# Side-chain swaps in a minibinder for a bacterial carboxymuconolactone decarboxylase family protein

Target sequence: MQERFAFKAVAPEGLGALGQLEAYVRRCGLEPSLLELVKLRASQINGCAYCIDMHTKDARARGETEQRLYALSVWRETPFFTERERAALAWTEAVTEVGRSRVPDDVYHWARQHFGEKELVDLTLAIVAINGWNRLAISFREVPGTYQPPAAGHRRDGEAGAEATRA

Starting binder: MKIEIDYSKFSMGQIQYITVALDLAEQAIEQGLEPDDEELEDEDAEDLEDYAREIAWAYEDGDKDAEKIAKKALKLVKKAKKLGLI

Structure prediction before any mutation:
């Protein structure tokens, strides 16, 4: 598997525009742990291997558990997620599949029990952004596996836990 | 003011962190903040990406010193210009 061409280099302004939406999403006030679940669930639905690899690694680096990640694709059948997380996951599925789901009223009303108006628009923009990244990665064959999250906790934030890193 | 970046050197994940730091720098410029005169030494493009991630995670984690984060973002832009990345 290899990229179809160097797509990030040939359309930098367009990639920058999607990047600016991503930057807004990351500063909009929704909690990072929720956003990682949302991004991962959308990536599972779209079948984006690069984004699944990236967001599972990022979620784990920020303290997410393996068990919650393993069960995310079947979240309805588990008690592992809060009601706010479950409402966001239902919204993520409906919006990702918007052409089929038409985002039905019961999913909307559930979302409004846990998200204010601005939060729900921001959540929707987060879903739009990850769907954009999914489509670019899939369409142009971005290769998964090489992404590494920041190692800031062990080497950059303090000397405690500095380690025998030679292995 | 818009800051262009050469994304050819970055993975999609790295682009997301760098874009956060650039967005913070653009907002700082609009607010009239100036970078500290201290430069990032011994940084190459890969080290700059790590610095951008530190800025982004500090911001996302709710670090209350927003002006310090913004000034770090301005310092990153200054170094990126020296490296020819923007």
């Amino acid at each position: 598997m290899q990229e179809r061409f160097a797509f990030k280099a040939v359309a930098p302004e367009g990639l920058g525009a999607l990047g600016q939406l991503e930057a807004y999403v990351r500063r909009c006030g929704l909690e990072p742990s929720l956003l990682e679940l949302v991004k991962l669930r959308a990536s599972q639905i779209n079948g984006c291997a690069y984004c699944i690899d990236m967001h599972t690694k990022d979620a784990r680096a920020r303290g997410e558990t393996e068990q919650r990640l393993y069960a995310l694709s079947v979240w309805r059948e588990t008690p592992f997620f809060t009601e706010r997380e479950r409402a966001a996951l239902a919204w993520t599925e409906a919006v990702t599949e918007v052409g089929r789901s038409r985002v039905p009223d019961d999913v909307y009303h559930w979302a409004r029990q846990h998200f204010g108006e601005k939060e729900l628009v921001d959540l929707t923009l987060a879903i739009v952004a990850i769907n954009g990244w999914n489509r670019l990665a899939i369409s142009f064959r971005e290769v998964p596996g090489t992404y590494q999250p920041p190692a800031a906790g062990h080497r950059r934030d303090g000397e405690a836990g500095a380690e025998a890193t030679r292995a | 003011m818009k800051i262009e970046i050469d994304y050819s050197k970055f993975s999609m994940g790295q682009i997301q962190y760098i874009t956060v730091a650039l967005d913070l720098a653009e907002q700082a410029i609009e607010q009239g903040l100036e970078p500290d005169d201290e430069e990032l030494e011994d940084e190459d493009a890969e080290d700059l990406e790590d610095y951008a991630r530190e800025i982004a995670w500090a911001y996302e984690d709710g670090d209350k010193d927003a002006e310090k984060i913004a000034k770090k973002a301005l310092k990153l832009v200054k170094k990126a210009k020296k490296l020819g990345l923007i």

Every structure and binding outcome described here is a computational prediction, with no measurement behind it.

1. Q: What does p.Ile15Glu/p.Tyr59Phe do to the starting binder?

A: These swaps add charge to helix 1 and remove a hydroxyl from helix 3. The starting binder cannot be placed reliably on the target, so neither old residue has known partners. Predicted affinity falls, and both swaps are dropped. The variant's position is uncertain too, leaving no contacts to explain why.

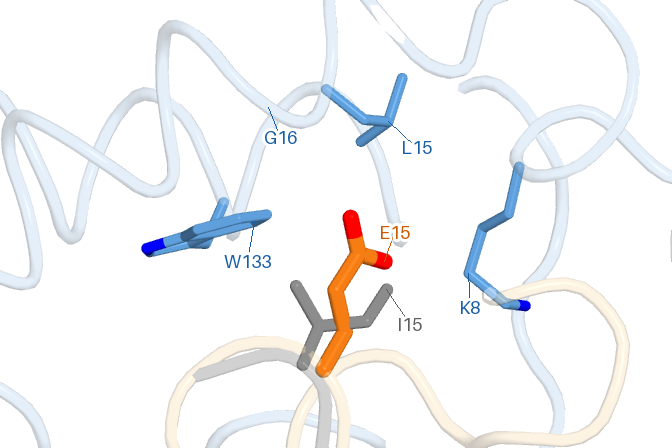
The p.Ile15Glu swap with target Lys8, Leu15, Gly16 and Trp133, showing the old side chain in gray, the new in orange and target residues in blue. Only one of the repeated predictions is pictured each time, with dashes for its possible hydrogen bonds; the text follows the consensus of the predictions, so the two can differ.

2. Q: How does p.Asp23Tyr fare?

A: An aromatic ring replaces a helix 1 acid whose partners are unknown. Predicted affinity stays about level, and the starting design is retained. With the binder still unsettled, this says little about what position 23 prefers.

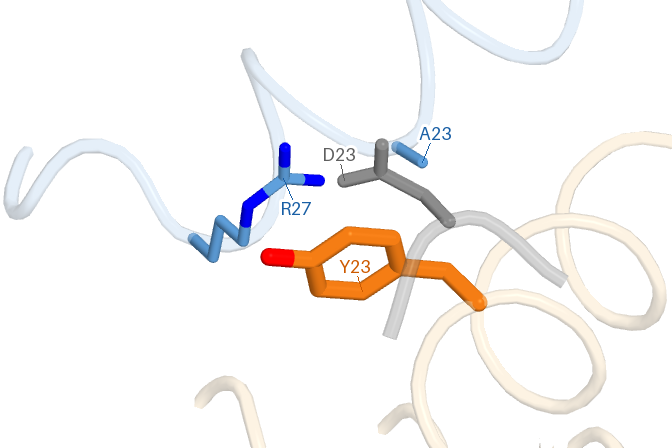
The p.Asp23Tyr swap with target Ala23 and Arg27.

3. Q: What about p.Lys2Ile/p.Glu26Asp?

A: A loop lysine becomes hydrophobic and a helix 1 acid gets shorter; neither has contacts that can be trusted. There is no real change in predicted affinity. No dependable binding arrangement emerges, and the swaps are set aside.

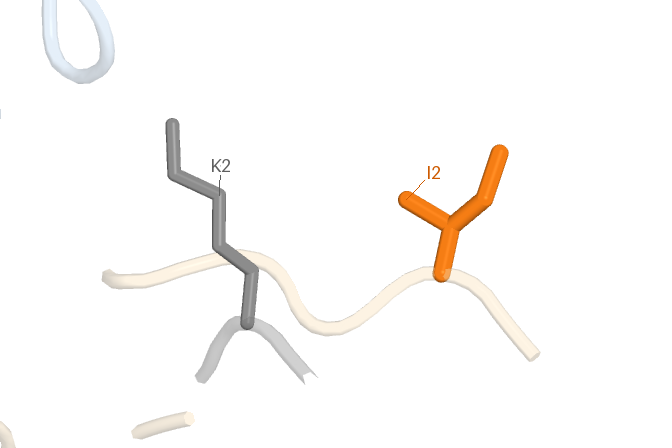
The p.Lys2Ile swap, with the old binder overlaid on the new pose and no target residue near enough to draw.

4. Q: What happens with p.Lys2Arg/p.Val20Ala?

A: This variant keeps the loop's positive charge and trims a helix 1 side chain, both at sites without established partners. Predicted affinity holds roughly steady. The docking remains uncertain, and the starting sequence stays.

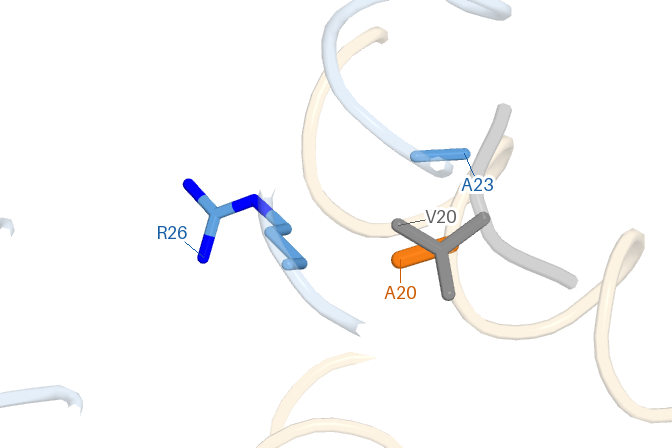
The p.Val20Ala swap with target Ala23 and Arg26.

5. Q: Where does p.Met12Ile/p.Glu38Asp lead?

A: Met12 lies in helix 1 and Glu38 in a loop, again without known partners. Predicted affinity rises, making this the best design so far, and the binder now docks credibly. Ile12 nestles among target Phe7, Tyr50, Trp133, Leu136, Ala137 and Glu142, with a backbone hydrogen bond to Glu142. Asp38 makes no lasting contact. A branched, less flexible hydrophobe plausibly suits this largely aromatic pocket, although neither swap is tested alone.

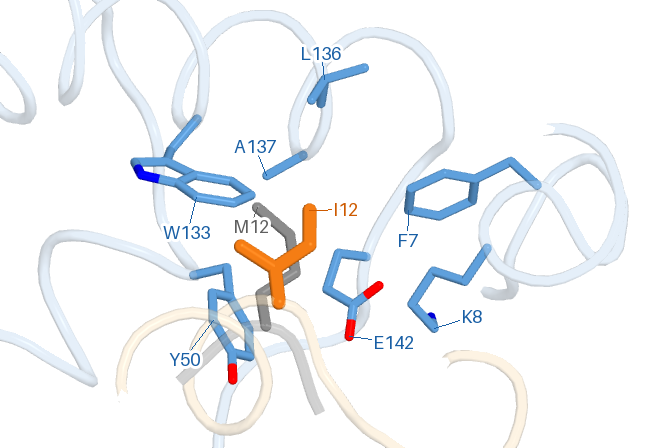
The p.Met12Ile swap with target Phe7, Tyr50, Trp133, Leu136, Ala137 and Glu142.

6. Q: What is the effect of p.Thr19Ser?

A: In helix 1, Thr19 rests against target Gly19 and hydrogen-bonds to its backbone. The swap raises predicted affinity and is carried forward. Ser19 still touches the glycine but lacks the hydrogen bond. Glycine has no side chain, so a smaller partner may let the helices fit together more comfortably.

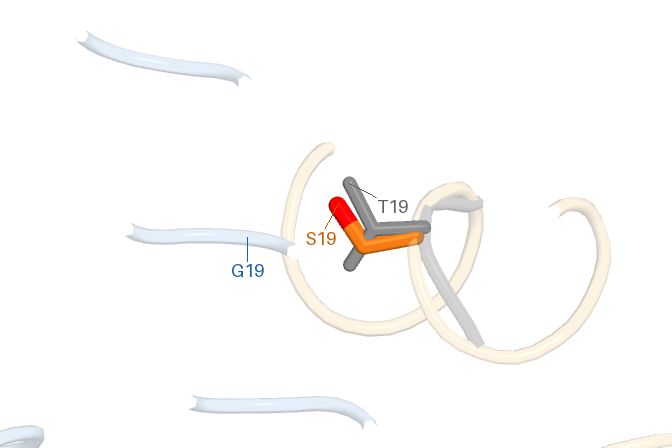
The p.Thr19Ser swap with target Gly19.

7. Q: How does the binder respond to p.Glu39His?

A: Glu39 sits in a loop and has no persistent partner on the target. Predicted affinity falls against the best design so far, so the glutamate stays. His39 finds no regular partner either, and the contacts leave this result unexplained.

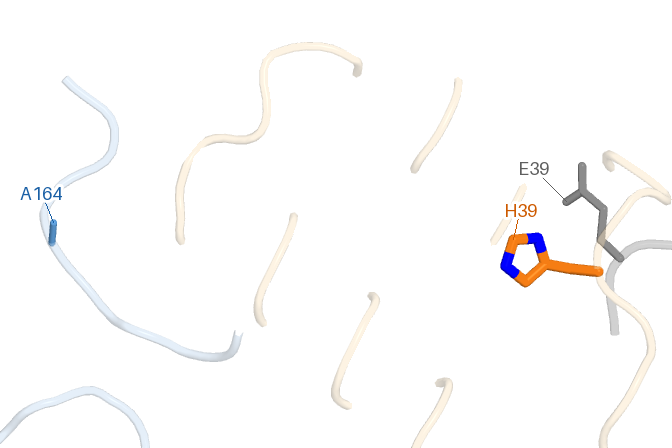
The p.Glu39His swap with target Ala164.

8. Q: What follows from p.Glu60Gln?

A: Glu60, in helix 3, lies against target Arg26 and forms salt bridges with it and Arg62. With the amide in its place, predicted affinity falls, and the swap is rejected. Gln60 hydrogen-bonds to Arg26 and touches target Pro32, but the salt bridges are gone. Since the side chains are similar in size, the negative charge is probably what matters between these arginines.

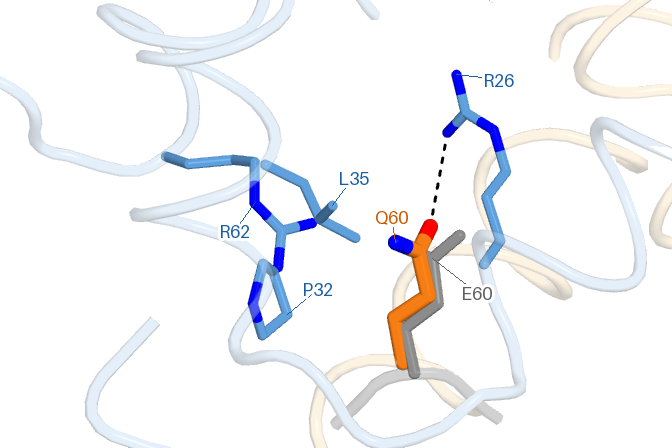
The p.Glu60Gln swap with target Arg26, Pro32, Leu35 and Arg62.

9. Q: What comes of p.Tyr7Ala/p.Arg53Gln?

A: The binder's loop residue Tyr7 covers target Pro12, Leu15 and Gly16, while Arg53 in helix 3 leans on target Pro149 and Pro150. Predicted affinity falls, and the pair is discarded. Ala7 reaches only Pro12. Gln53 keeps Pro150 and hydrogen-bonds to the backbone of target Gln148. Binder Ile15 and Tyr17 also lose touch with target Trp133 and Asp58, respectively. Losing the ring's coverage may be costly, but the swaps cannot be judged separately.

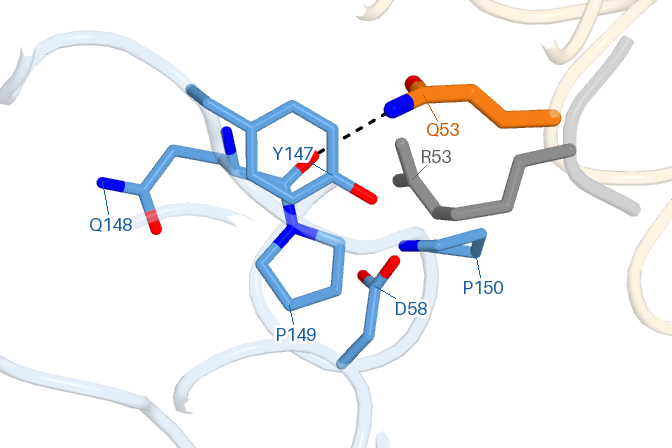
The p.Arg53Gln swap with target Asp58, Tyr147, Gln148, Pro149 and Pro150.

10. Q: How does p.Glu39Asp/p.Trp57Phe compare?

A: Glu39 has no stable target contact, whereas Trp57 in helix 3 spans target Asp58, Ala61 and Arg62. The result is a fall in predicted affinity, so neither swap is kept. Asp39 remains unengaged and Phe57 retains only Arg62, though binder Tyr17 picks up target Met54. The smaller ring probably covers too little surface, but position 39 could contribute, having already mattered without a contact.

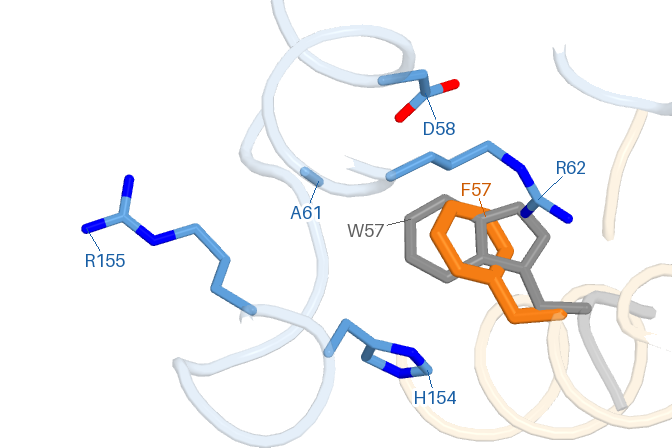
The p.Trp57Phe swap with target Asp58, Ala61, Arg62, His154 and Arg155.

11. Q: What does p.Asp23Trp/p.Asp47Glu bring?

A: In the docked binder, Asp23 touches target Ala23 and forms a salt bridge with target Arg27; Asp47, in a loop, has no consistent partner. Predicted affinity falls, leaving the best design so far unchanged. Trp23 lies against Arg27 without the charge pairing, and Glu47 stays unengaged. Binder Ile15 loses target Trp133, and binder Tyr17 trades target Asp58 for Met54. The missing salt bridge is a plausible cause. Tyrosine here made little difference earlier, but that binder had no defined interface to disturb.

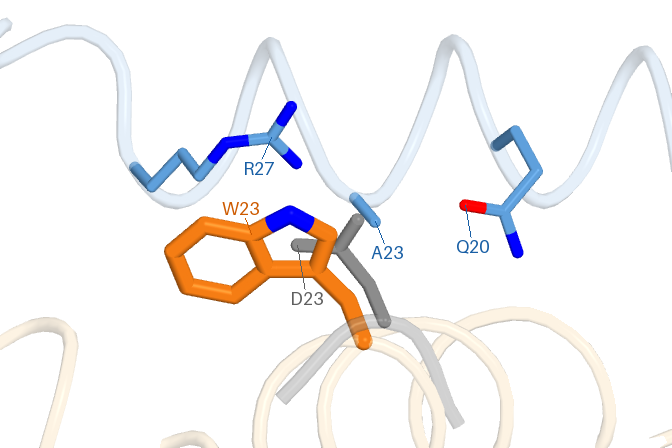
The p.Asp23Trp swap with target Gln20, Ala23 and Arg27.

12. Q: What happens with p.Ala56Val?

A: Ala56, in helix 3, makes no sustained contact with the target. Predicted affinity rises, and valine is adopted. Val56 only grazes target Arg26, but other contacts shift. Binder Tyr17, Val20 and Trp57 gain target Met54, Glu22 and Pro150, respectively. Binder Tyr7 leaves target Pro12, and binder Gln16 loses both target Met54 and its hydrogen bond to Arg26. The extra bulk may help indirectly, by adjusting how the helices sit.

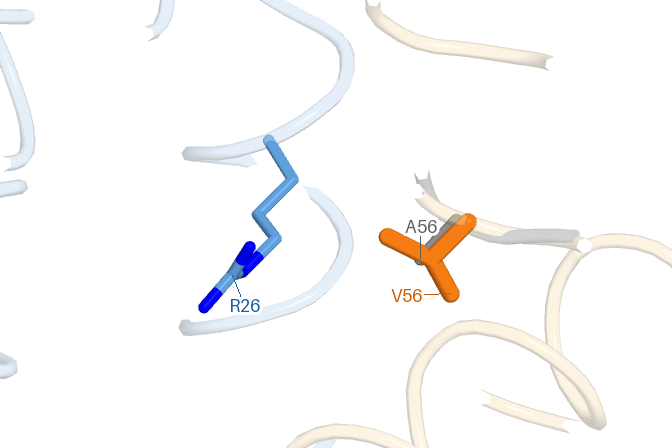
The p.Ala56Val swap with target Arg26.

13. Q: How does p.Phe10Leu/p.Asp61Glu turn out?

A: Phe10, in a loop, just brushes target Lys8, and Asp61 in helix 3 makes a salt bridge with target Arg62. Predicted affinity falls sharply, and the variant is abandoned. Leu10 still skims Lys8, but Glu61 has no lasting partner. New contacts from binder Tyr7 to target Lys8 and Pro12, and a hydrogen bond from binder Tyr17 to target Arg26, do not compensate. The longer acid may misplace its charge, although losing the phenylalanine could also matter.

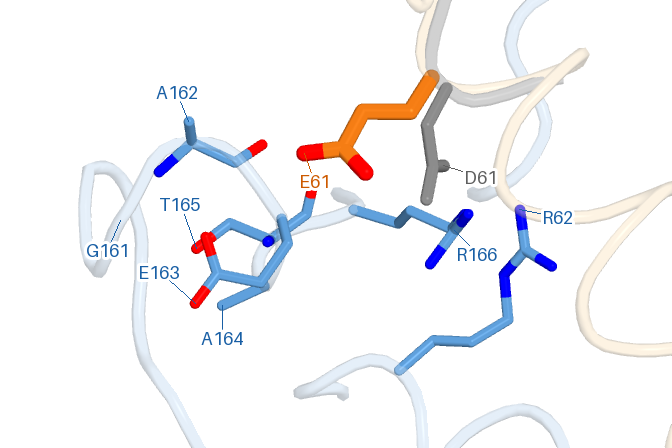
The p.Asp61Glu swap with target Arg62 and the stretch from Gly161 to Arg166.

14. Q: What about p.Ser19Ala/p.Arg53Gln?

A: Ser19 touches target Gly19, and Arg53 lies along target Pro149 and Pro150. Together the swaps bring a rise in predicted affinity, giving a new best design so far. Ala19 stays against the glycine. Gln53 keeps Pro150 and hydrogen-bonds to target Asp58 and Tyr147, while binder Tyr17 loses a packing contact with Asp58. Alanine's small size and helix preference may help, as may the new hydrogen bonds. Gln53 also appeared in a losing variant, with different bonding, so its value is unresolved.

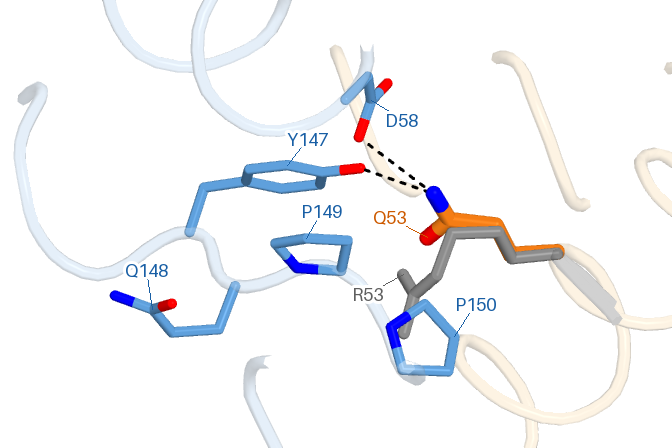
The p.Arg53Gln swap with target Asp58, Tyr147, Gln148, Pro149 and Pro150.

15. Q: What does p.Glu60Lys/p.Asp61Ile do?

A: Both helix 3 acids form salt bridges with target Arg62, and Glu60 also pairs with target Arg26 and touches Pro32. Predicted affinity falls steeply, so both acids stay. Lys60 scarcely reaches Arg26, and Ile61 has no steady partner. Binder Trp57 and Tyr59 lose target Pro149 and Arg27, while binder Ile15 and Tyr17 gain target Trp133 and Tyr147. Removing the salt bridges and placing a positive charge near arginines probably explains the drop.

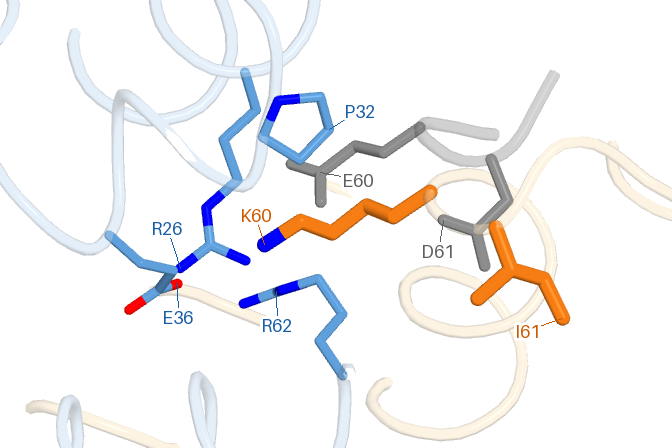
The p.Glu60Lys/p.Asp61Ile swaps with target Arg26, Pro32, Glu36 and Arg62.

The best design overall comes from variant 14 and differs from the start by p.Met12Ile/p.Thr19Ala/p.Glu38Asp/p.Arg53Gln/p.Ala56Val. Its predicted affinity is far higher, and its interface is modelled with confidence.

Final binder: MKIEIDYSKFSIGQIQYIAVALDLAEQAIEQGLEPDDDELEDEDAEDLEDYAQEIVWAYEDGDKDAEKIAKKALKLVKKAKKLGLI

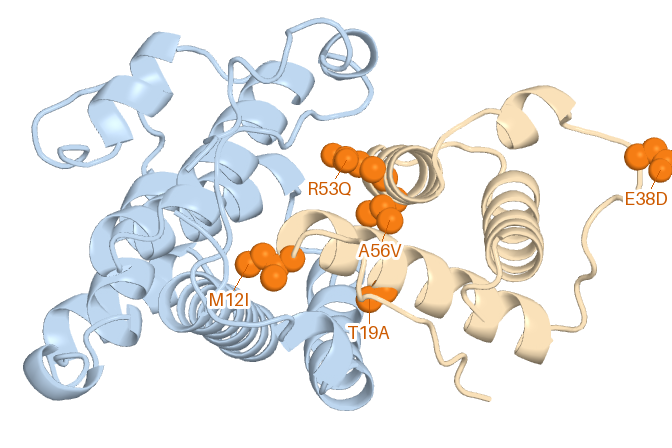
The whole final complex, with the target pale blue, the binder pale orange and side chains that differ from the start as orange spheres.

So what does this target want? In helix 1, the predictions favor a hydrophobic anchor such as Ile12 among target Phe7, Tyr50 and Trp133, and a small residue at binder position 19 facing target Gly19. They also favor acids opposite the target's arginines: Asp23 for Arg27, Glu60 for Arg26 and Arg62, and Asp61 for Arg62. Of these, only Glu60 is supported by a single swap in a docked binder.

In helix 3, the favored design has a broad ring, Trp57, across target Asp58, Ala61 and Arg62, with Val56 beside it. Gln53 offers hydrogen bonds to target Asp58 and Tyr147, though its own contribution is uncertain.

The predictions argue against neutralizing or reversing the binder's acidic patch and, more tentatively, against lengthening Asp61 or shrinking Tyr7 and Trp57. Even residues outside the interface deserve care, since replacing binder Glu39 with histidine lowers predicted affinity.